The target was Carboxypeptidase regulatory-like domain-containing protein, from Chitinophagaceae.

Target sequence: MKKTFVTLIAVCATVISLHAFRSNQTTGIKGSILPAEATVSYVWAINGTDSIKVQPVKGSFALAVKAGTYKVVIDATDPYKDAVIEKVEVKEGQVTDLGEIKLMQ

Starting nanobody (VHH), numbered sequentially along the chain: EVQLVESGGGLVQPGGSLRLSCAASGFTFSDYKMSWVRQAPGKGLEWIGRIFVQGFAVYNPSLKSLVTISRDNSKNTLYLQMNSLRAEDTATYYCATGVNGDLDSGRAYWGQGTTVTVSS

The two are predicted to dock like this:
């Protein structure tokens, strides 16, 4: 575990954003898209009317979001179809890992 | 041929509401993501939101309280509901799609636009 909690704050005041340290101070969602060469415009995390997006890098993605239940959408381009993952639960201080998401054609 | 025709624009007072329509033909509407985009006079294009084939939408964060996107696949029609309109919402409003409804991936099809003027 842990380390996580204990250390988070101090150093982080910086760019932070990435939370150097120990990393799992974020609340978020991550995953990988297969095949890695699939062109994906964005990965969206949607909670009601709220949404946040990122572009995957070599198929990998990470979204920083508030705790809640999300719909995650892989907004793909031809020839791949969108993938939709419903009811993704995200708890504060944790990153929910969706694993590998294989796109259909 | 793919056609998108927007309608419902016009003059409206600040605080008012409008519902814009986008009639689609020449393709299987229900298979495609659709987007709304606007352009104020003398300004660049501003993305409003996108509705996916499943019927859920994502929005420009700065506009999400103003707009709702919906679609009626039985009528091949995309809608934009706008409420609490302000003078800065004066613009030409366009609906758009591409082969997969992706505005960034090359070929997109656009309508001619419908003009909304919000004026006191």
């Amino acid at each position: 575990m842990k380390k996580t909690f204990v250390t988070l704050i101090a150093v982080c005041a910086t760019v932070i954003s990435l939370h150097a340290f120990r990393s799992n101070q974020t609340t978020g969602i991550k995953g990988s898209i297969l095949p890695a060469e699939a062109t994906v415009s964005y990965v969206w995390a949607i909670n009601g009317t709220d949404s946040i997006k990122v572009q995957p890098v070599k198929g990998s993605f990470a979204l920083a979001v508030k705790a809640g239940t999300y719909k995650v959408v892989i907004d793909a381009t031809d020839p791949y179809k969108d993938a939709v993952i419903e009811k993704v639960e995200v708890k504060e201080g944790q990153v929910t890992d969706l694993g590998e998401i294989k796109l259909m054609q | 041929e793919v056609q998108l025709v927007e309608s419902g624009g016009g003059l409206v007072q600040p605080g008012g509401s409008l519902r814009l329509s986008c009639a689609a033909s020449g393709f299987t509407f229900s298979d495609y993501k659709m987007s709304w985009v606007r352009q104020a006079p003398g300004k660049g294009l501003e993305w409003i939101g996108r509705i996916f084939v499943q019927g859920f939408a994502v929005y420009n964060p700065s506009l999400k309280s103003l707009v709702t996107i919906s679609r009626d696949n039985s009528k091949n029609t995309l809608y934009l509901q706008m409420n609490s309109l302000r003078a800065e919402d004066t613009a030409t409003y366009y609906c758009a799609t591409g082969v997969n409804g992706d505005l960034d991936s090359g070929r997109a099809y656009w309508g001619q636009g419908t003009t909304v003027t919000v004026s006191s």

All structures and binding outcomes here are computed predictions, and none has been measured.

## Variant 1: V58M

V58M left the binder's predicted hold on the target far looser than that of the parent sequence, here the starting design. Val58, in CDR2, had nestled against Trp44, Ile46 and Ser51 on the target's strands. With methionine, no reliable binding arrangement emerged. A long, flexible side chain may have been a poor fit for a spot that suited compact valine.

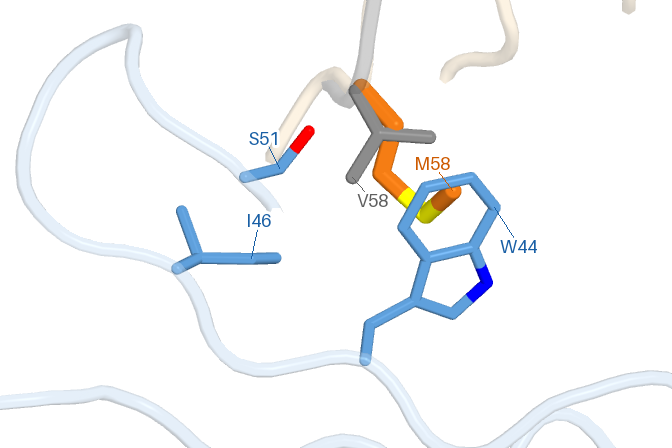
V58M laid onto the parent's pose, with the old side chain in gray, the new one in orange, and target Trp44, Ile46 and Ser51 in blue. These views use one predicted model apiece and draw its polar contacts as dashes; the text goes by what most predictions agree on, which may be fewer bonds.

## Variant 2: V58H

For the V58H variant, computed binding was far weaker than that of the parent sequence. The binder could not be placed with confidence, so histidine's contacts were uncertain. Its polar ring was probably a poor substitute for a small hydrophobic group beside the target's Trp44 and Ile46.

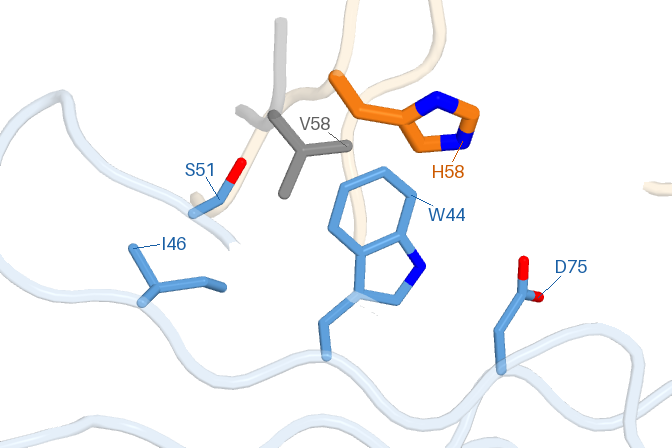
V58H with target Trp44, Ile46, Ser51 and Asp75.

## Variant 3: F52M

The F52M form was predicted to perform far worse against the target than the parent sequence. Phe52, in CDR2, had rested against target Val73 and Asp75, whereas the methionine variant gave no dependable pose. Both side chains are hydrophobic, which suggested that the flat, rigid shape of the ring also mattered.

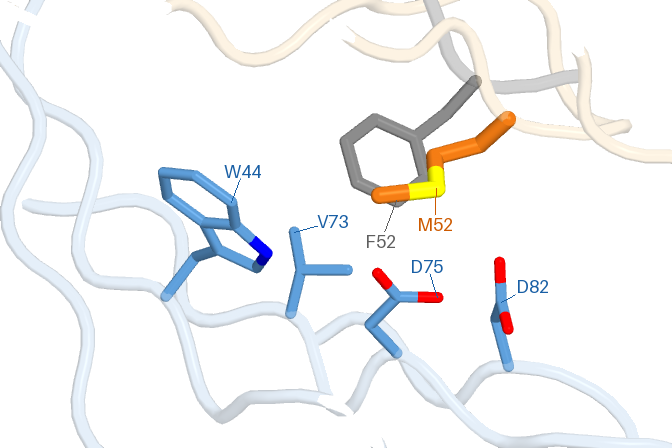
F52M with target Trp44, Val73, Asp75 and Asp82.

## Variant 4: R50A

Modelling of R50A against the target placed it far below the parent sequence. Arg50, in CDR2, had formed a salt bridge with target Asp75, and alanine made no lasting contact.

Elsewhere, binder Phe56 lost target Ile46 and Val73, and binder Asn100 lost target Asp78. Binder Lys33 gained packing against target Asp75, as did binder Phe52 and Val99 against target Trp44. These gains apparently could not offset the missing charge pair and the disturbed packing.

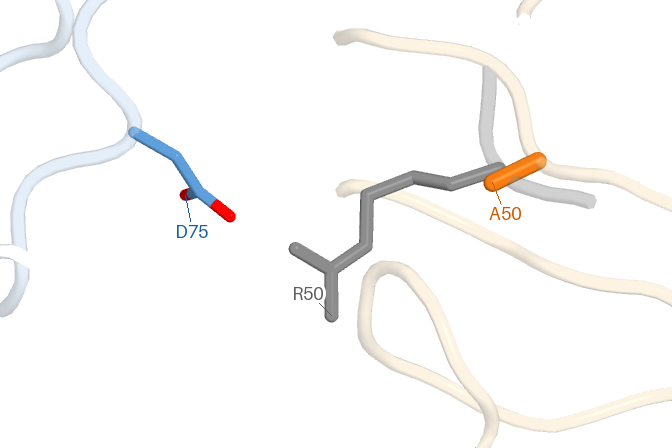
R50A with target Asp75.

## Variant 5: Q54Y

Q54Y was expected to weaken binding greatly. Gln54, in CDR2, had only grazed target Val84, yet with tyrosine the complex had no trustworthy arrangement. So slight a contact did not explain so large a loss, although the bulky ring may have lacked room.

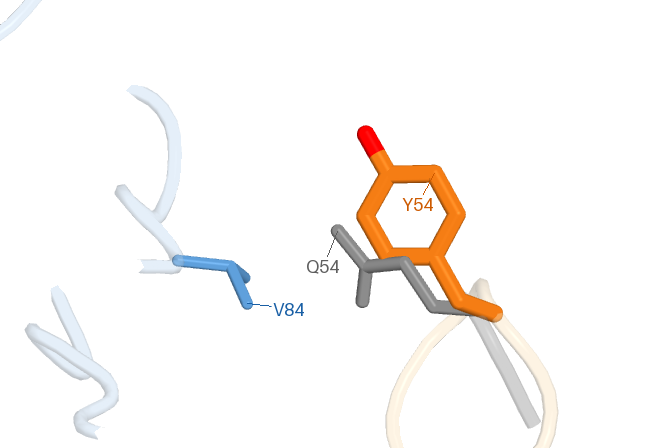
Q54Y laid onto the parent's pose, with target Val84.

## Variant 6: N100Y

N100Y was predicted to bind about as well as the parent sequence. Asn100, in CDR3, had lain against target Asp78. The pose shifted, and tyrosine lay against target Tyr42 instead. The exchange seemed to bring no net benefit, and the edit was not carried forward.

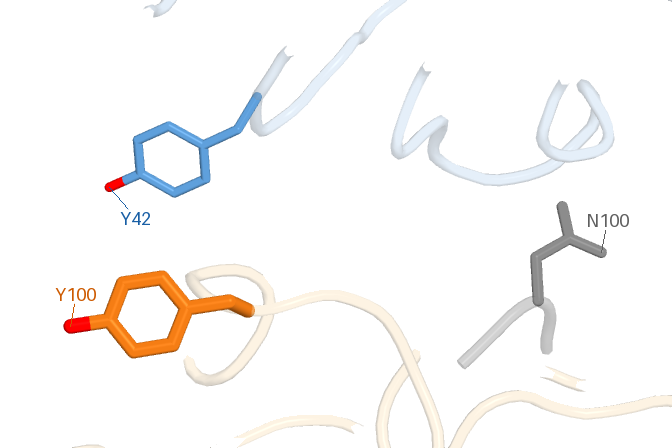
N100Y with target Tyr42, the parent binder laid onto the new pose.

## Variant 7: F52P

F52P made the binder's modelled grip far looser than that of the parent sequence. The ring that had met target Val73 and Asp75 was gone, and no convincing pose was found. Proline offers much less packing surface and restricts the backbone, so it may also have distorted CDR2.

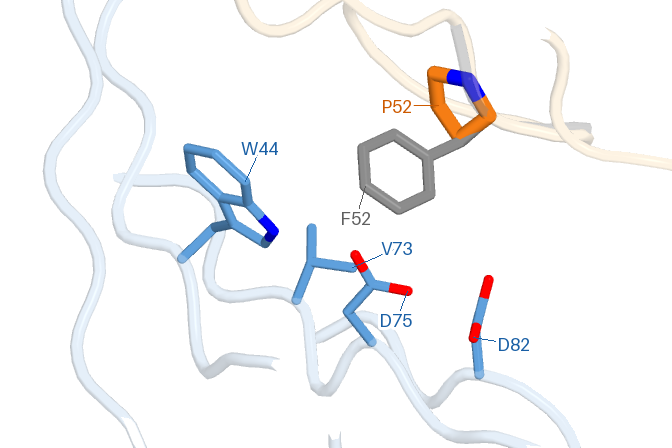
F52P laid onto the parent's pose, with target Trp44, Val73, Asp75 and Asp82.

## Variant 8: V58I

The V58I variant's predicted binding was weaker than that of the parent sequence. Isoleucine kept valine's contacts with target Trp44 and Ile46 but lost Ser51. Binder Phe52 picked up target Asp82, while binder Asn100 lost target Asp78. The penalty was milder than with methionine or histidine, perhaps because isoleucine retains valine's branching, but even one extra carbon seemed to spoil the fit.

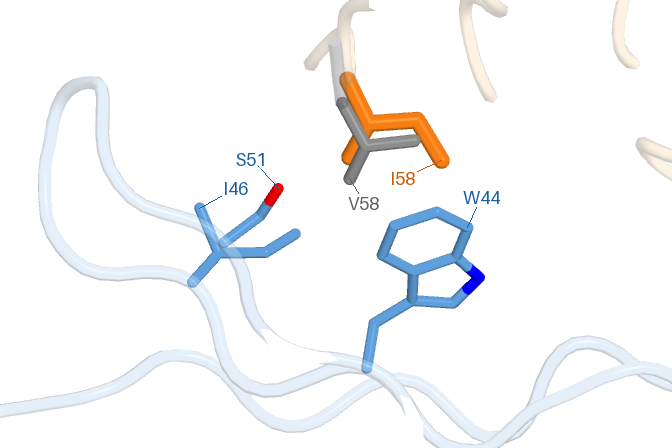
V58I with target Trp44, Ile46 and Ser51.

## Variant 9: A108G

Against the target, the A108G form performed better in the predictions than the parent sequence. Neither alanine nor glycine at this CDR3 position made a persistent target contact, and binder Asn100 lost its packing against target Asp78. The contacts did not account for the gain, though glycine's backbone freedom may have helped the loop settle. A108G became part of the parent sequence.

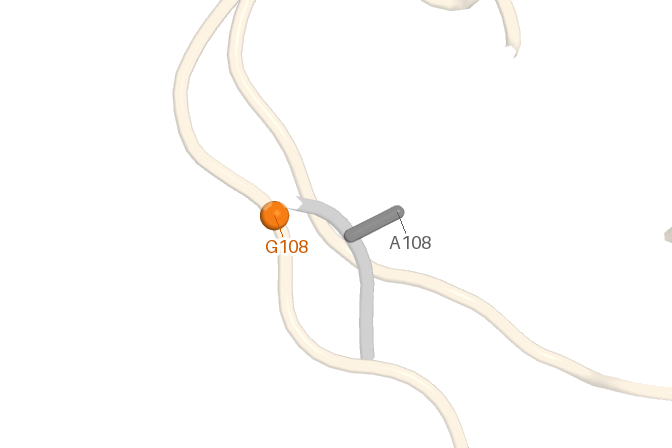
A108G, with no target residue near enough to be drawn.

## Variant 10: Q54L

Computed binding placed Q54L below the parent sequence. Glutamine had brushed target Val84, whereas leucine had no consistent contact with the target. Putting a hydrophobic side chain near that valine thus created no new packing. Together with the tyrosine result, this suggested that a slender, polar residue suited the position, for reasons the contacts left unclear.

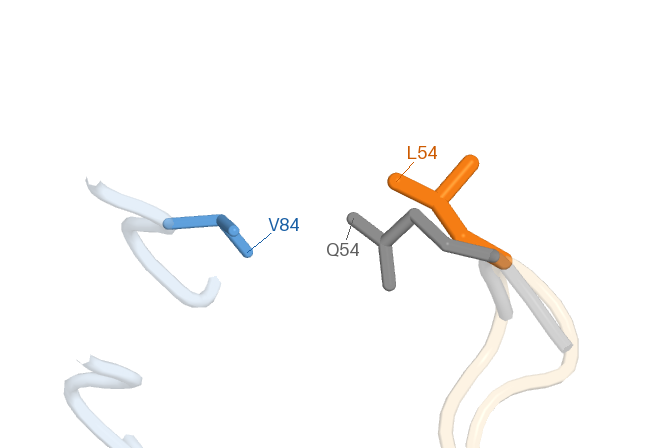
Q54L with target Val84.

## Variant 11: R50K

R50K was expected to improve binding. Lysine preserved the salt bridge that arginine had made with target Asp75. Set beside the large loss with alanine, this pointed to positive charge as the important feature. The contacts did not show why lysine was preferred, but its smaller charged tip may have fitted more easily. R50K was carried forward alongside A108G.

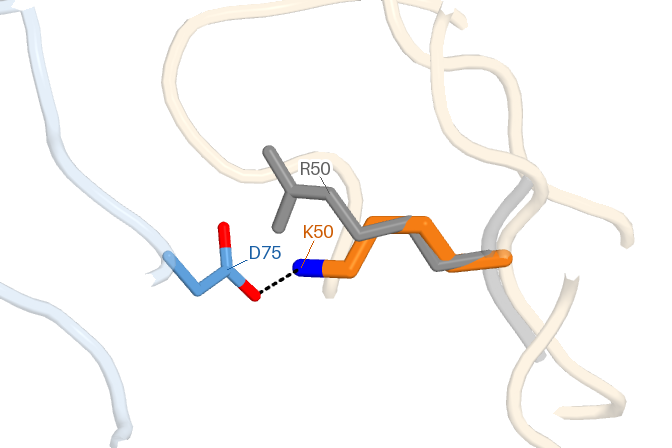
R50K with target Asp75.

## Variant 12: G101P

G101P was modelled as binding better than the parent sequence. Gly101, in CDR3, had made no stable contact, whereas proline sat against target Tyr42, Trp44 and Lys53. The neighbouring binder residue Asn100 also gained packing against Tyr42.

Proline's ring often pairs well with aromatic faces, and here it may have both covered that surface and steadied the loop. G101P joined A108G and R50K in the parent sequence.

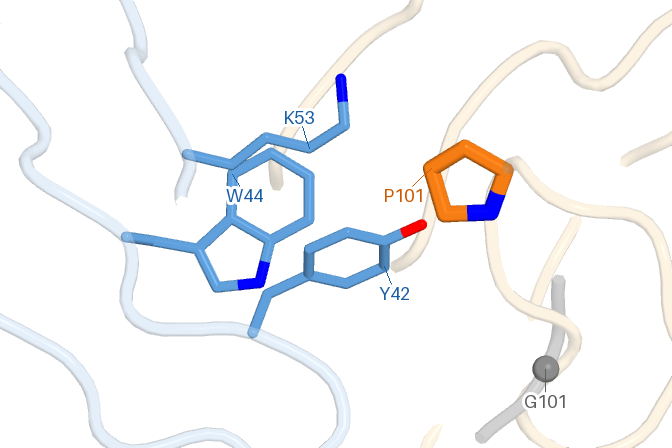
G101P with target Tyr42, Trp44 and Lys53, the parent binder laid onto the new pose.

## Variant 13: Y59F

Y59F left the predicted hold on the target about as it was in the parent sequence. Tyr59, in CDR2, had lightly touched target Thr49 and Ser51, and phenylalanine kept only the faint contact with Ser51. The hydroxyl appeared to contribute little, and the parent sequence retained tyrosine.

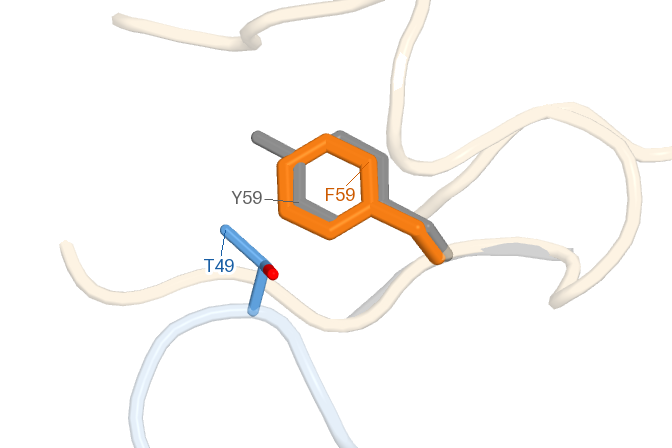
Y59F with target Thr49.

## Variant 14: V58W

For V58W, modelled binding to the target was far weaker than that of the parent sequence. Tryptophan met target Tyr42 and Trp44, giving up valine's contacts with Ile46 and Ser51, and the pose shifted.

Binder Phe56 left target Lys71, Val73 and Val84 and gained Trp44 and Ser51, while binder Phe52 also came against Trp44. The large indole probably pushed CDR2 out of register, consistent with the losses from the other larger residues tried here.

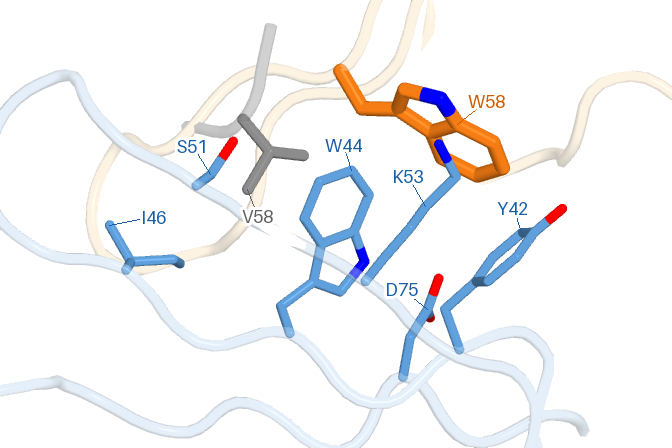
V58W with target Tyr42, Trp44, Ile46, Ser51, Lys53 and Asp75.

## Variant 15: P101K

The P101K form was predicted to fare worse against the target than the parent sequence. Lysine replaced none of proline's packing against target Tyr42, Trp44 and Lys53. Binder Asn100 also lost its hydrogen bond to target Ser41 and its contact with Tyr42. Like glycine, lysine lacks a rigid ring, which supported the idea that proline both supplied packing and positioned its neighbour.

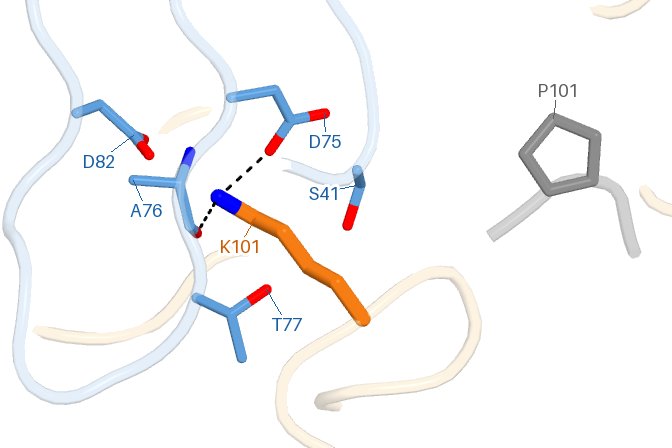
P101K with target Ser41, Asp75, Ala76, Thr77 and Asp82, the parent binder laid onto the new pose.

## Variant 16: K33A

The prediction for K33A put it far below the parent sequence. Lys33, in CDR1, had formed salt bridges with target Asp75 and Asp82, leaned against Asp82 and hydrogen-bonded to the backbone of target Ala76. Alanine kept none of this.

Binder Pro101 also lost target Tyr42, while binder Phe52 and Gln54 gained packing against target Trp44 and Val84, respectively. Such packing was apparently no substitute for a positive charge reaching into the acidic patch.

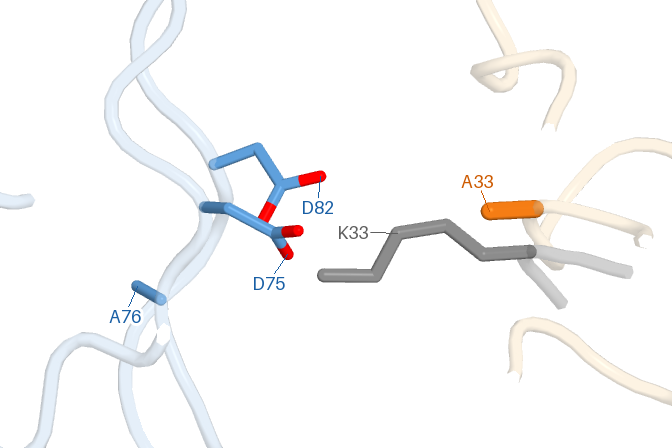
K33A with target Asp75, Ala76 and Asp82.

## Variant 17: F52Y

F52Y was expected to weaken binding sharply. Tyrosine kept phenylalanine's packing against target Val73 and Asp75, extended it to Asp82, and added hydrogen bonds to target Trp44 and Asp75. These contacts did not explain the loss. One possibility was that burying a hydroxyl beside the salt bridges cost more than its hydrogen bonds returned.

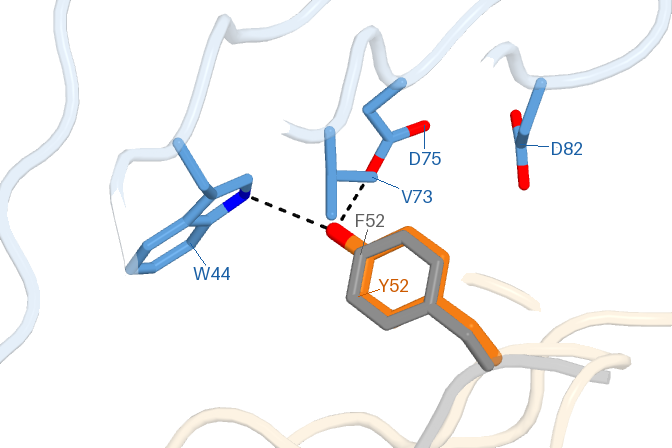
F52Y with target Trp44, Val73, Asp75 and Asp82.

## Variant 18: D102M

Compared with the parent sequence, D102M was predicted to bind worse. Asp102, in CDR3, had only skimmed target Tyr42, and methionine found no regular partner. Binder Asn100 lost its hydrogen bond to target Ser41, and both it and binder Pro101 lost Tyr42, although framework Trp47 gained contact with target Trp44. Aspartate may therefore have acted indirectly, by supporting the shape of the loop.

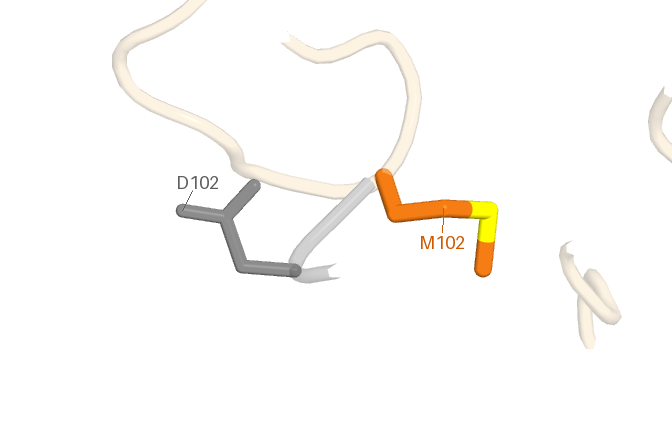
D102M, with the parent binder laid onto the new pose and no target residue near enough to be drawn.

## The final design

The best design was variant 12, which carried R50K, G101P and A108G. It was predicted to bind far better than the starting design, and its interface was modelled with confidence.

Final sequence: EVQLVESGGGLVQPGGSLRLSCAASGFTFSDYKMSWVRQAPGKGLEWIGKIFVQGFAVYNPSLKSLVTISRDNSKNTLYLQMNSLRAEDTATYYCATGVNPDLDSGRGYWGQGTTVTVSS

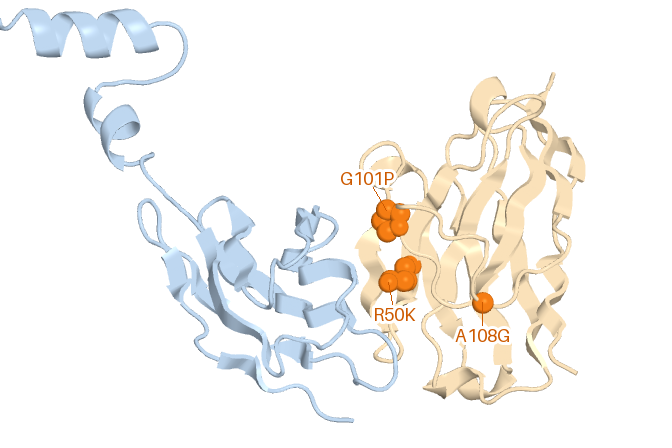
The whole final complex, with the target in pale blue, the binder in pale orange and the side chains that differ from the start as orange spheres.

## What the target wanted from a binder

The predictions favored positive charge facing the target's acidic patch, with binder Lys33 pairing with Asp75 and Asp82, and binder Lys50 with Asp75. Alanine at either position was very costly, and lysine outperformed arginine at 50.

Against the target's strands, they favored closely fitted hydrophobic side chains in CDR2: an unsubstituted phenyl ring at 52 against target Val73 and Asp75, and a small, branched valine at 58 against target Trp44, Ile46 and Ser51. Binder Phe56 covered target Ile46, Lys71, Val73 and Val84, and framework Lys64 formed a salt bridge with target Asp50, but neither position was tested by an edit.

In CDR3, predicted binding was best with proline at 101 against target Tyr42, Trp44 and Lys53, next to binder Asn100, which hydrogen-bonded to target Ser41. The binder's Asp102 and Gly108 were preferred despite little or no direct contact.

The predictions argued against removing the positive charge at binder position 33 or 50, enlarging Val58, replacing or hydroxylating the Phe52 ring, putting tyrosine or leucine at 54, and placing lysine at 101 or methionine at 102.